A binder for this site on a PRD domain-containing protein from Micrococcales had to satisfy two kinds of chemistry on one mostly helical surface. Nonpolar side chains, which favor burial, lay among charged and polar groups, which give up water at a cost unless they find a new partner.

The target sequence was: MDPTLQERLDIFRAMPAVPDEAVDLVAAELTRLDPAQTLTDDQAGSFVSHAVNALARLSAGDVSVEAPSDTVYQQVRDEDPQAEERARAFVERVQARLGRALPEAELKFITIHFAALAQHTRKEHP

The starting design, a minibinder of 74 residues, was: SLYLIKRYIGGKTMEYLEYDGEVDFYEVDVYEGNSYKLYEVKTKKEVEKIFKKYKKKNKPKTPLIIDVLVFPKR

All structures and effects were computed rather than measured, by comparing predicted interfaces. Each round altered the incumbent, the best design so far.

At the start, binder residues I9, P63 and I65 lay against a patch formed by the target's R8, I11, F12 and M15. Binder R7 and D67 made salt bridges to target D41 and R8, respectively. Elsewhere, binder D29 and Y31 hydrogen-bonded to target H50, and binder F71 rested on target V72.

Round 1 combined S1H with I65R, and predicted affinity was lower. The backbone of binder S1 had hydrogen-bonded to target E79, and I65 had packed against target R8 and F12. The variant could not be placed with confidence. An arginine beside target R8 could bring charge repulsion, although the two changes were not separated.

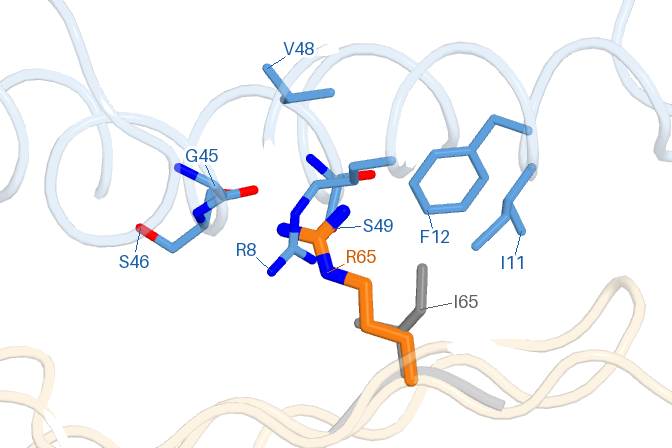
I65R is laid onto the earlier pose, with the old side chain gray, the new one orange, and target residues including R8, I11 and F12 blue. Only one of the repeated predictions is pictured each time, with dashes for its possible hydrogen bonds; the text counts only contacts that most of the models share.

In round 2, I65W alone was computed to be unfavorable. Isoleucine had fitted against target R8 and F12, whereas tryptophan gave no reliable binding geometry. Both are hydrophobic, so the likely difficulty was the size and shape of the indole ring.

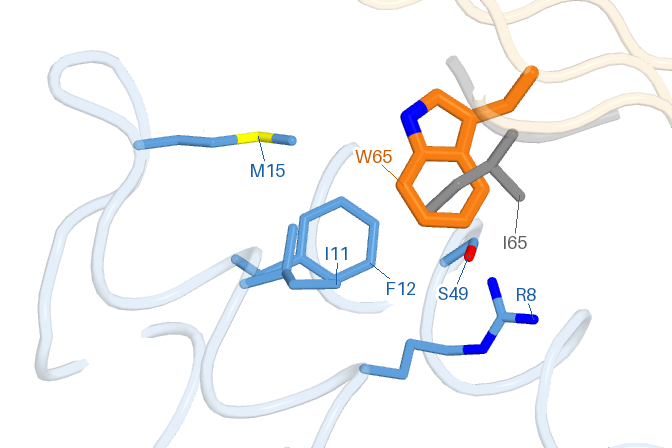
I65W is shown with target R8, I11, F12, M15 and S49.

F71Y, in round 3, left predicted affinity about the same. Either ring lay against target V72, and a contact appeared between binder L69 and target S46. The added hydroxyl seemed to offer little, and the change was not kept.

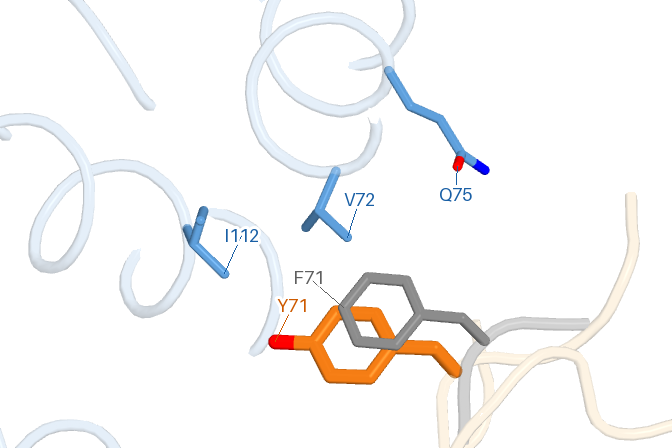
F71Y appears beside target V72, Q75 and I112.

Round 4 tried L4F, which was computed to be roughly neutral. Leucine had rested against target D42, but the variant's placement was uncertain, so contacts could not explain the tie. The incumbent stayed.

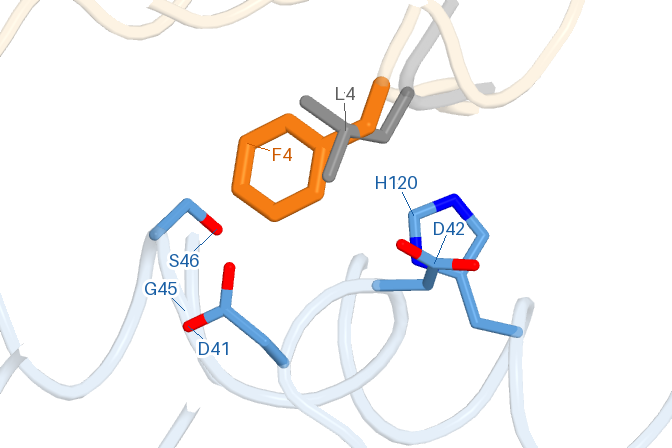
L4F is drawn with target D41, D42, S46 and H120.

Pairing R7L with I65W in round 5 lowered predicted affinity. Binder R7 had formed a salt bridge with target D41, which leucine cannot do, and I65 had covered target R8 and F12. No dependable pose emerged. Since I65W had been unfavorable alone, the cost of R7L remained unknown.

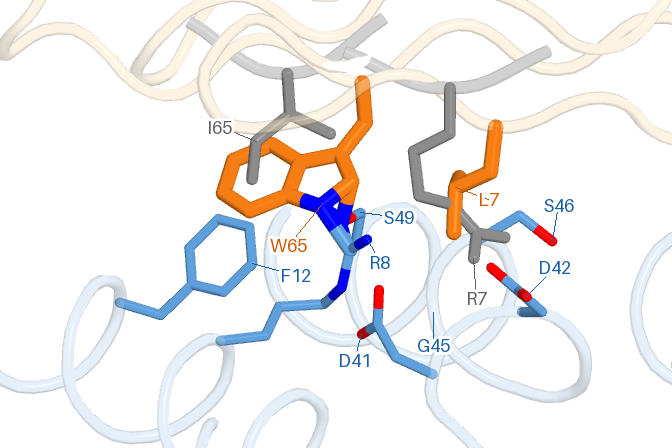
R7L and I65W are shown with target residues including R8, F12, D41 and D42.

Round 6 brought L4H and L38A, with essentially no shift in predicted affinity. Binder position 4 traded its contact with target D42 for one with S46, while the alanine lost leucine's contact with target F109. That contact may have been dispensable, or the changes may have offset each other. Neither was retained.

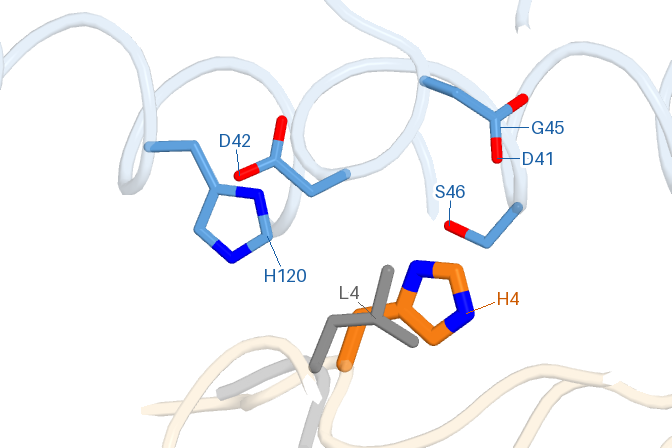
L4H appears with target D41, D42, S46 and H120.

In round 7, D67K with F71Y was computed to be unfavorable. Binder D67 had paired with target R8 and F71 had touched target V72, but the variant had no trustworthy placement. Because F71Y alone had been neutral, the charge reversal was the probable cause: it would replace attraction to the arginine with repulsion.

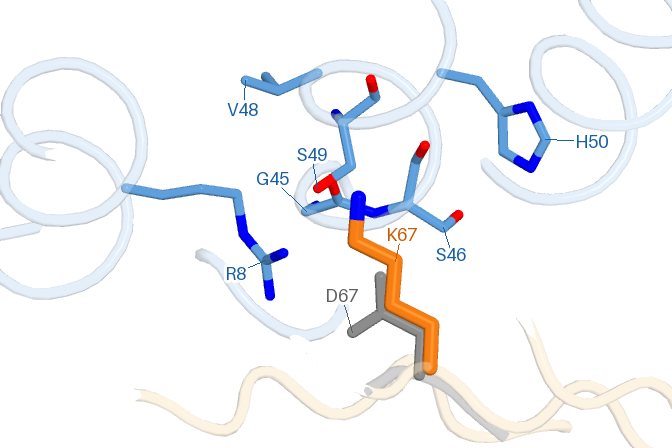
D67K is laid onto the earlier pose near target R8, S46, S49 and H50.

Predicted affinity fell with P63I in round 8. This binder loop proline had sat against target I11 and M15, and with isoleucine the arrangement of the complex became uncertain. Proline restricts the backbone, so it may have held the loop in a shape that another nonpolar residue could not maintain.

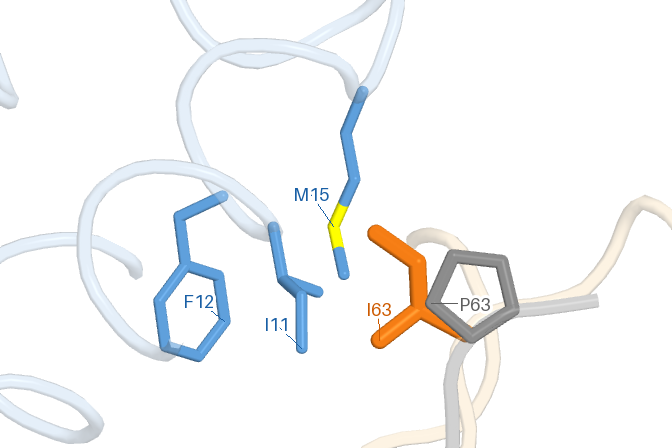
P63I is overlaid on the earlier pose beside target I11, F12 and M15.

Round 9 joined G33A to F71L, and the pair was computed to be favorable. Leucine kept the contact with target V72. The loop alanine grazed target M15, P16 and A17, where glycine had grazed only M15. Binder L2 gained packing against target V72 and I112, and binder Y3 hydrogen-bonded to target Q119. Meanwhile binder Y31 and Y36 stopped packing against target H50, and binder N34 left target A17. Better seating of the binder's N-terminus may have outweighed those losses, though neither change could be credited alone. Both entered the incumbent.

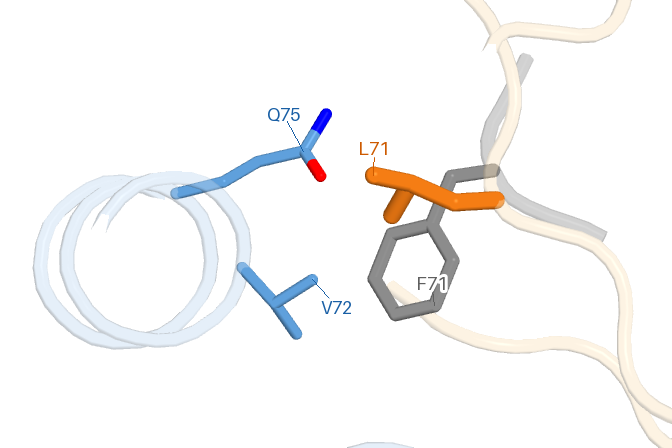
F71L is shown with target V72 and Q75.

With I9N in round 10, predicted affinity was much lower. Isoleucine, on the binder's first strand, had packed against target T4, R8 and I11, and the asparagine variant found no convincing pose. An amide was presumably a poor match for the nonpolar parts of those side chains, since burying it requires hydrogen-bond partners.

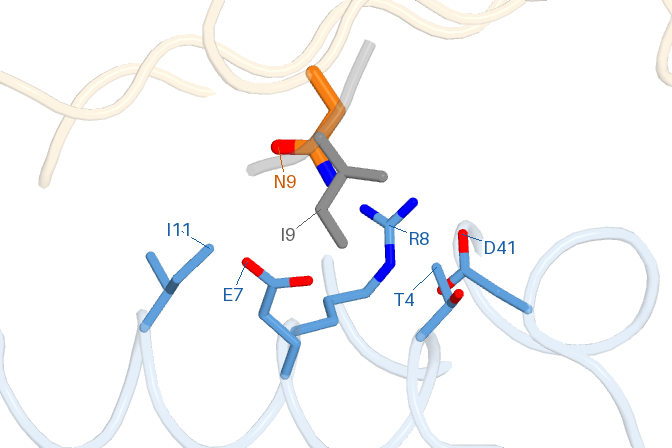
I9N appears among target T4, E7, R8, I11 and D41.

Round 11 introduced L17P and D29E, which together were computed to be unfavorable. Binder D29 had hydrogen-bonded to target H50, while the longer glutamate only brushed target S46, H50 and H113. Proline lost leucine's faint contact with target K123. A new hydrogen bond from binder S1 to target Q119 did not compensate. Either a misplaced carboxylate or a constrained loop could have been responsible.

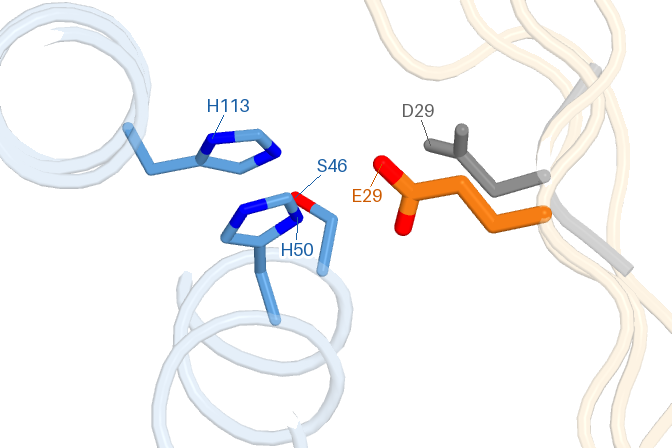
D29E is drawn with target S46, H50 and H113.

D29Q and I65Q, in round 12, sharply lowered predicted affinity. The incumbent had used D29 to bond to target H50 and I65 to cover target R8, I11 and F12. The variant could not be reliably positioned. A polar amide on that patch was a plausible liability, but its share of the loss was not isolated.

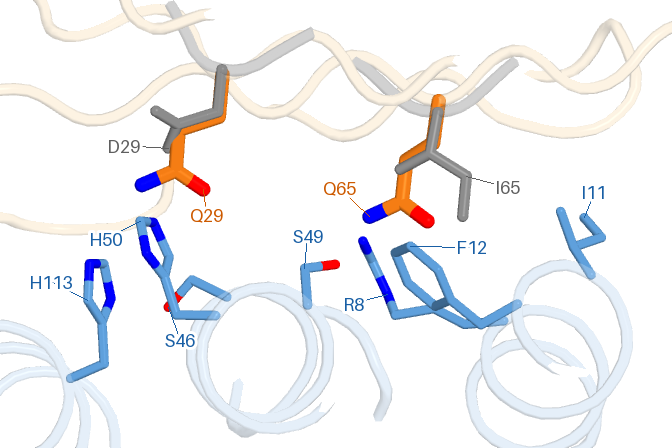
D29Q and I65Q are laid onto the earlier pose with target residues including R8, I11, F12 and H50.

In round 13, Y16F was computed to make little difference. Without its hydroxyl, this binder loop residue no longer held its contact with target D42, and binder I9 slipped away from target T4. Those contacts apparently mattered little in this pose. Tyrosine remained.

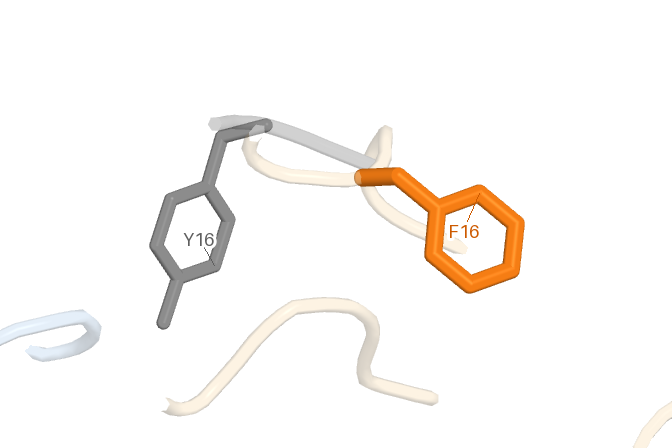
Y16F is shown with the old binder laid onto the new pose and no target residue near enough to draw.

Round 14 tested R7K, and predicted affinity was higher. Arginine had touched target D41 and D42 but formed a salt bridge only with D41, while lying near the positive charge of target R8. Lysine bridged to both aspartates without that close approach, and the backbone of binder L2 gained a hydrogen bond to target Q119. The compact ammonium group probably suited this acidic pair better than the broad guanidinium. R7K was carried forward.

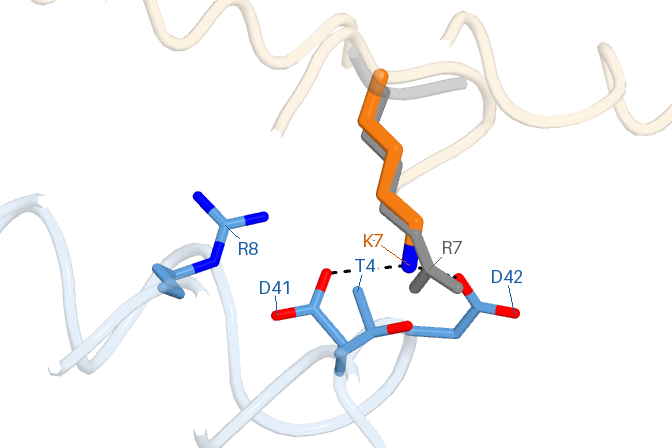
R7K appears with target T4, R8, D41 and D42.

The combination of Y3N and L71G in round 15 was computed to be unfavorable. Binder Y3 had skimmed target Q119, H120, E124 and H125, and L71 had rested on target V72. Neither replacement kept a stable contact. Binder S1 also lost its bond to target E79, and binder L2 its hold on target V72 and Q119. Trimming these side chains seemed to loosen the neighboring interface as well.

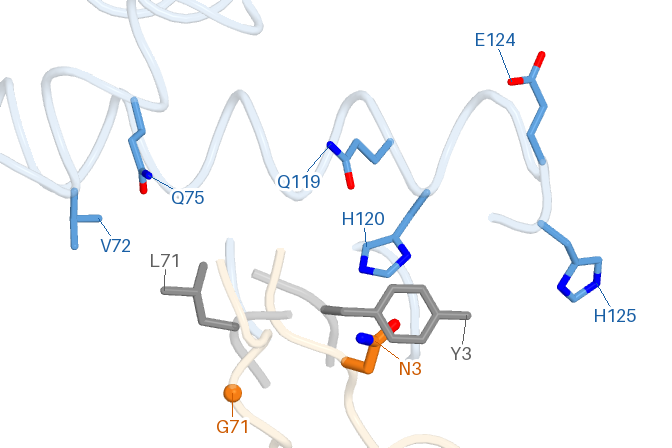
Y3N and L71G are shown with target V72, Q75, Q119, H120, E124 and H125.

Round 16 made the single change L2V, and predicted affinity dropped steeply. Leucine had packed against target V72 and I112, with its backbone bonded to target Q119. Valine made only glancing contact with target I112 and A116, and new packing of binder M14 on target T4 did not make up for it. Shorter and branched nearer the backbone, valine probably lacked the necessary reach.

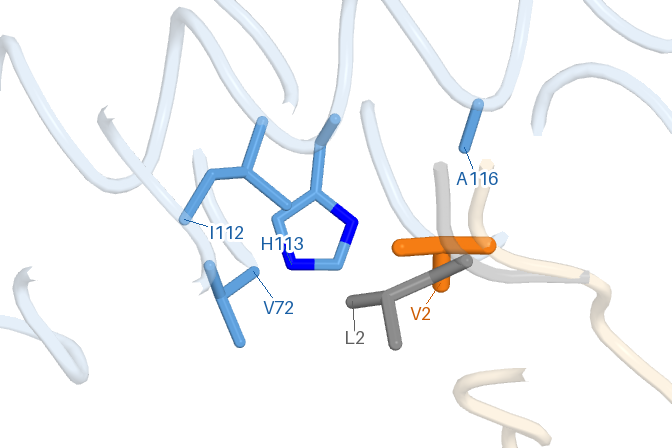
L2V is drawn beside target V72, I112, H113 and A116.

In round 17, L69Q was computed to be unfavorable. Leucine had only lightly touched target S46 and H113, and glutamine made no lasting contact. However, binder S1 lost its bond to target E79, and binder L2 came away from target V72 and I112. This suggested that L69 helped support the binder's N-terminal contacts.

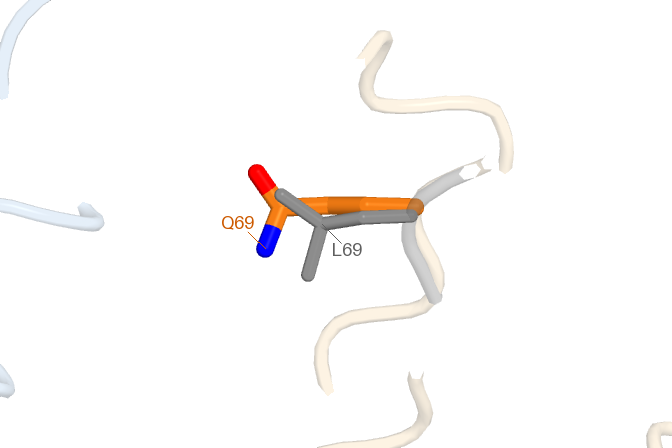
L69Q is shown with the old binder laid onto the new pose and no target residue within drawing range.

Predicted affinity was about level after I9L in round 18. Leucine kept the contacts with target R8 and I11 and exchanged target T4 for E7, while binder M14 and A33 picked up target T4 and P16, respectively. Set beside I9N, this implied that nonpolar character mattered more here than exact branching. The incumbent kept isoleucine.

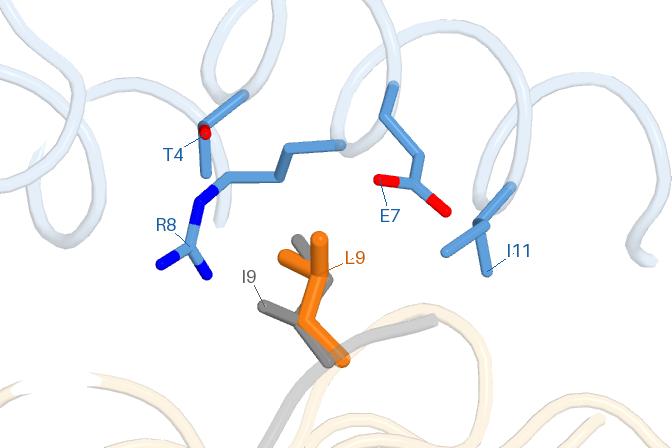
I9L appears with target T4, E7, R8 and I11.

Round 19 tried Y31L, which was computed to be strongly favorable. Tyrosine, on the binder's third strand, had lain against target F12, S49 and N53 and hydrogen-bonded to target H50. Leucine settled on target I11 and F12, and the pose shifted. The backbone of binder L2 gained a bond to target H120, and binder Y3 packed against target E124 and P126. In exchange, binder L2 left target V72 and binder I9 left target R8 and I11. The smaller, wholly nonpolar side chain may have allowed a better overall fit, worth more than the lost hydrogen bond. Y31L was kept.

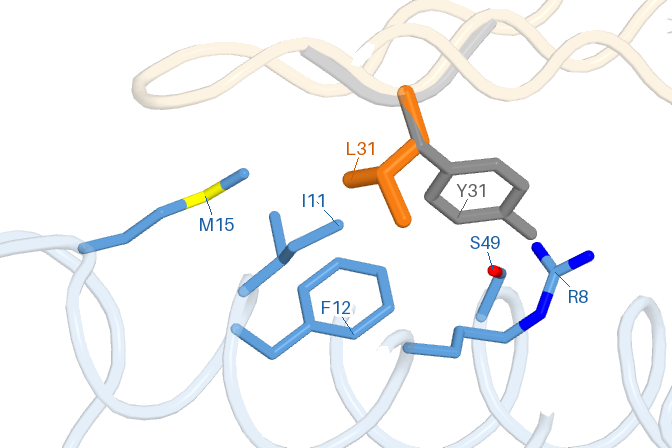
Y31L is shown with the old binder laid onto the new pose, beside target R8, I11, F12, M15 and S49.

The best design overall carried R7K, Y31L, G33A and F71L. Its predicted affinity was far higher than that of the start, and its interface was modelled with confidence.

Its sequence was: SLYLIKKYIGGKTMEYLEYDGEVDFYEVDVLEANSYKLYEVKTKKEVEKIFKKYKKKNKPKTPLIIDVLVLPKR

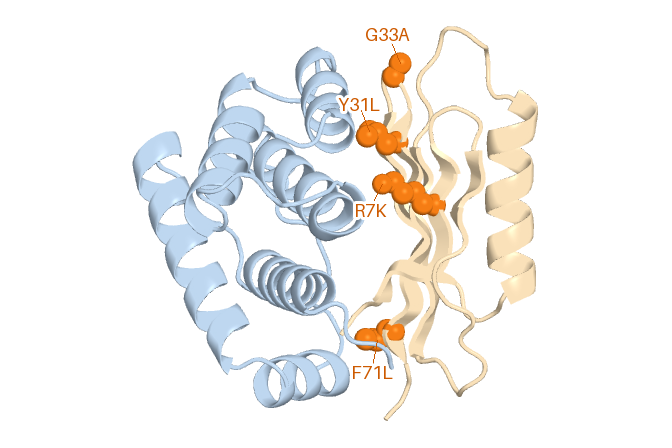
The whole final complex is shown with the target pale blue, the binder pale orange, and the side chains that differ from the start as orange spheres.

Taken together, the predictions favored moderately sized nonpolar side chains around target I11 and F12: leucine at binder position 31, proline at 63 and isoleucine at 65. Binder position 9 accepted isoleucine or leucine, though both were compared before the pose shifted. Beside that patch, the predictions favored complementary charges, with binder K7 facing target D41 and D42 and binder D67 facing target R8. Some like charges remained close in the final model, where binder K7 lay near target R8 and binder D67 near target D41.

Across the rest of the site, the predictions favored a well-seated binder N-terminus. L2 reached target I112 and H113, Y3 lay along the target's C-terminal tail, and the binder backbone bonded to target E79, Q119 and H120. Leucines at binder positions 69 and 71 appeared to support that arrangement. The computed outcomes argued against tryptophan at binder position 65, isoleucine at 63, polar amides at 9 or 69, a shorter side chain at 2 and, most likely, a positive charge at 67. Charged or polar replacements at 65, longer side chains at 29 and trimming at 3 and 71 also looked best avoided, although they were tested only in pairs.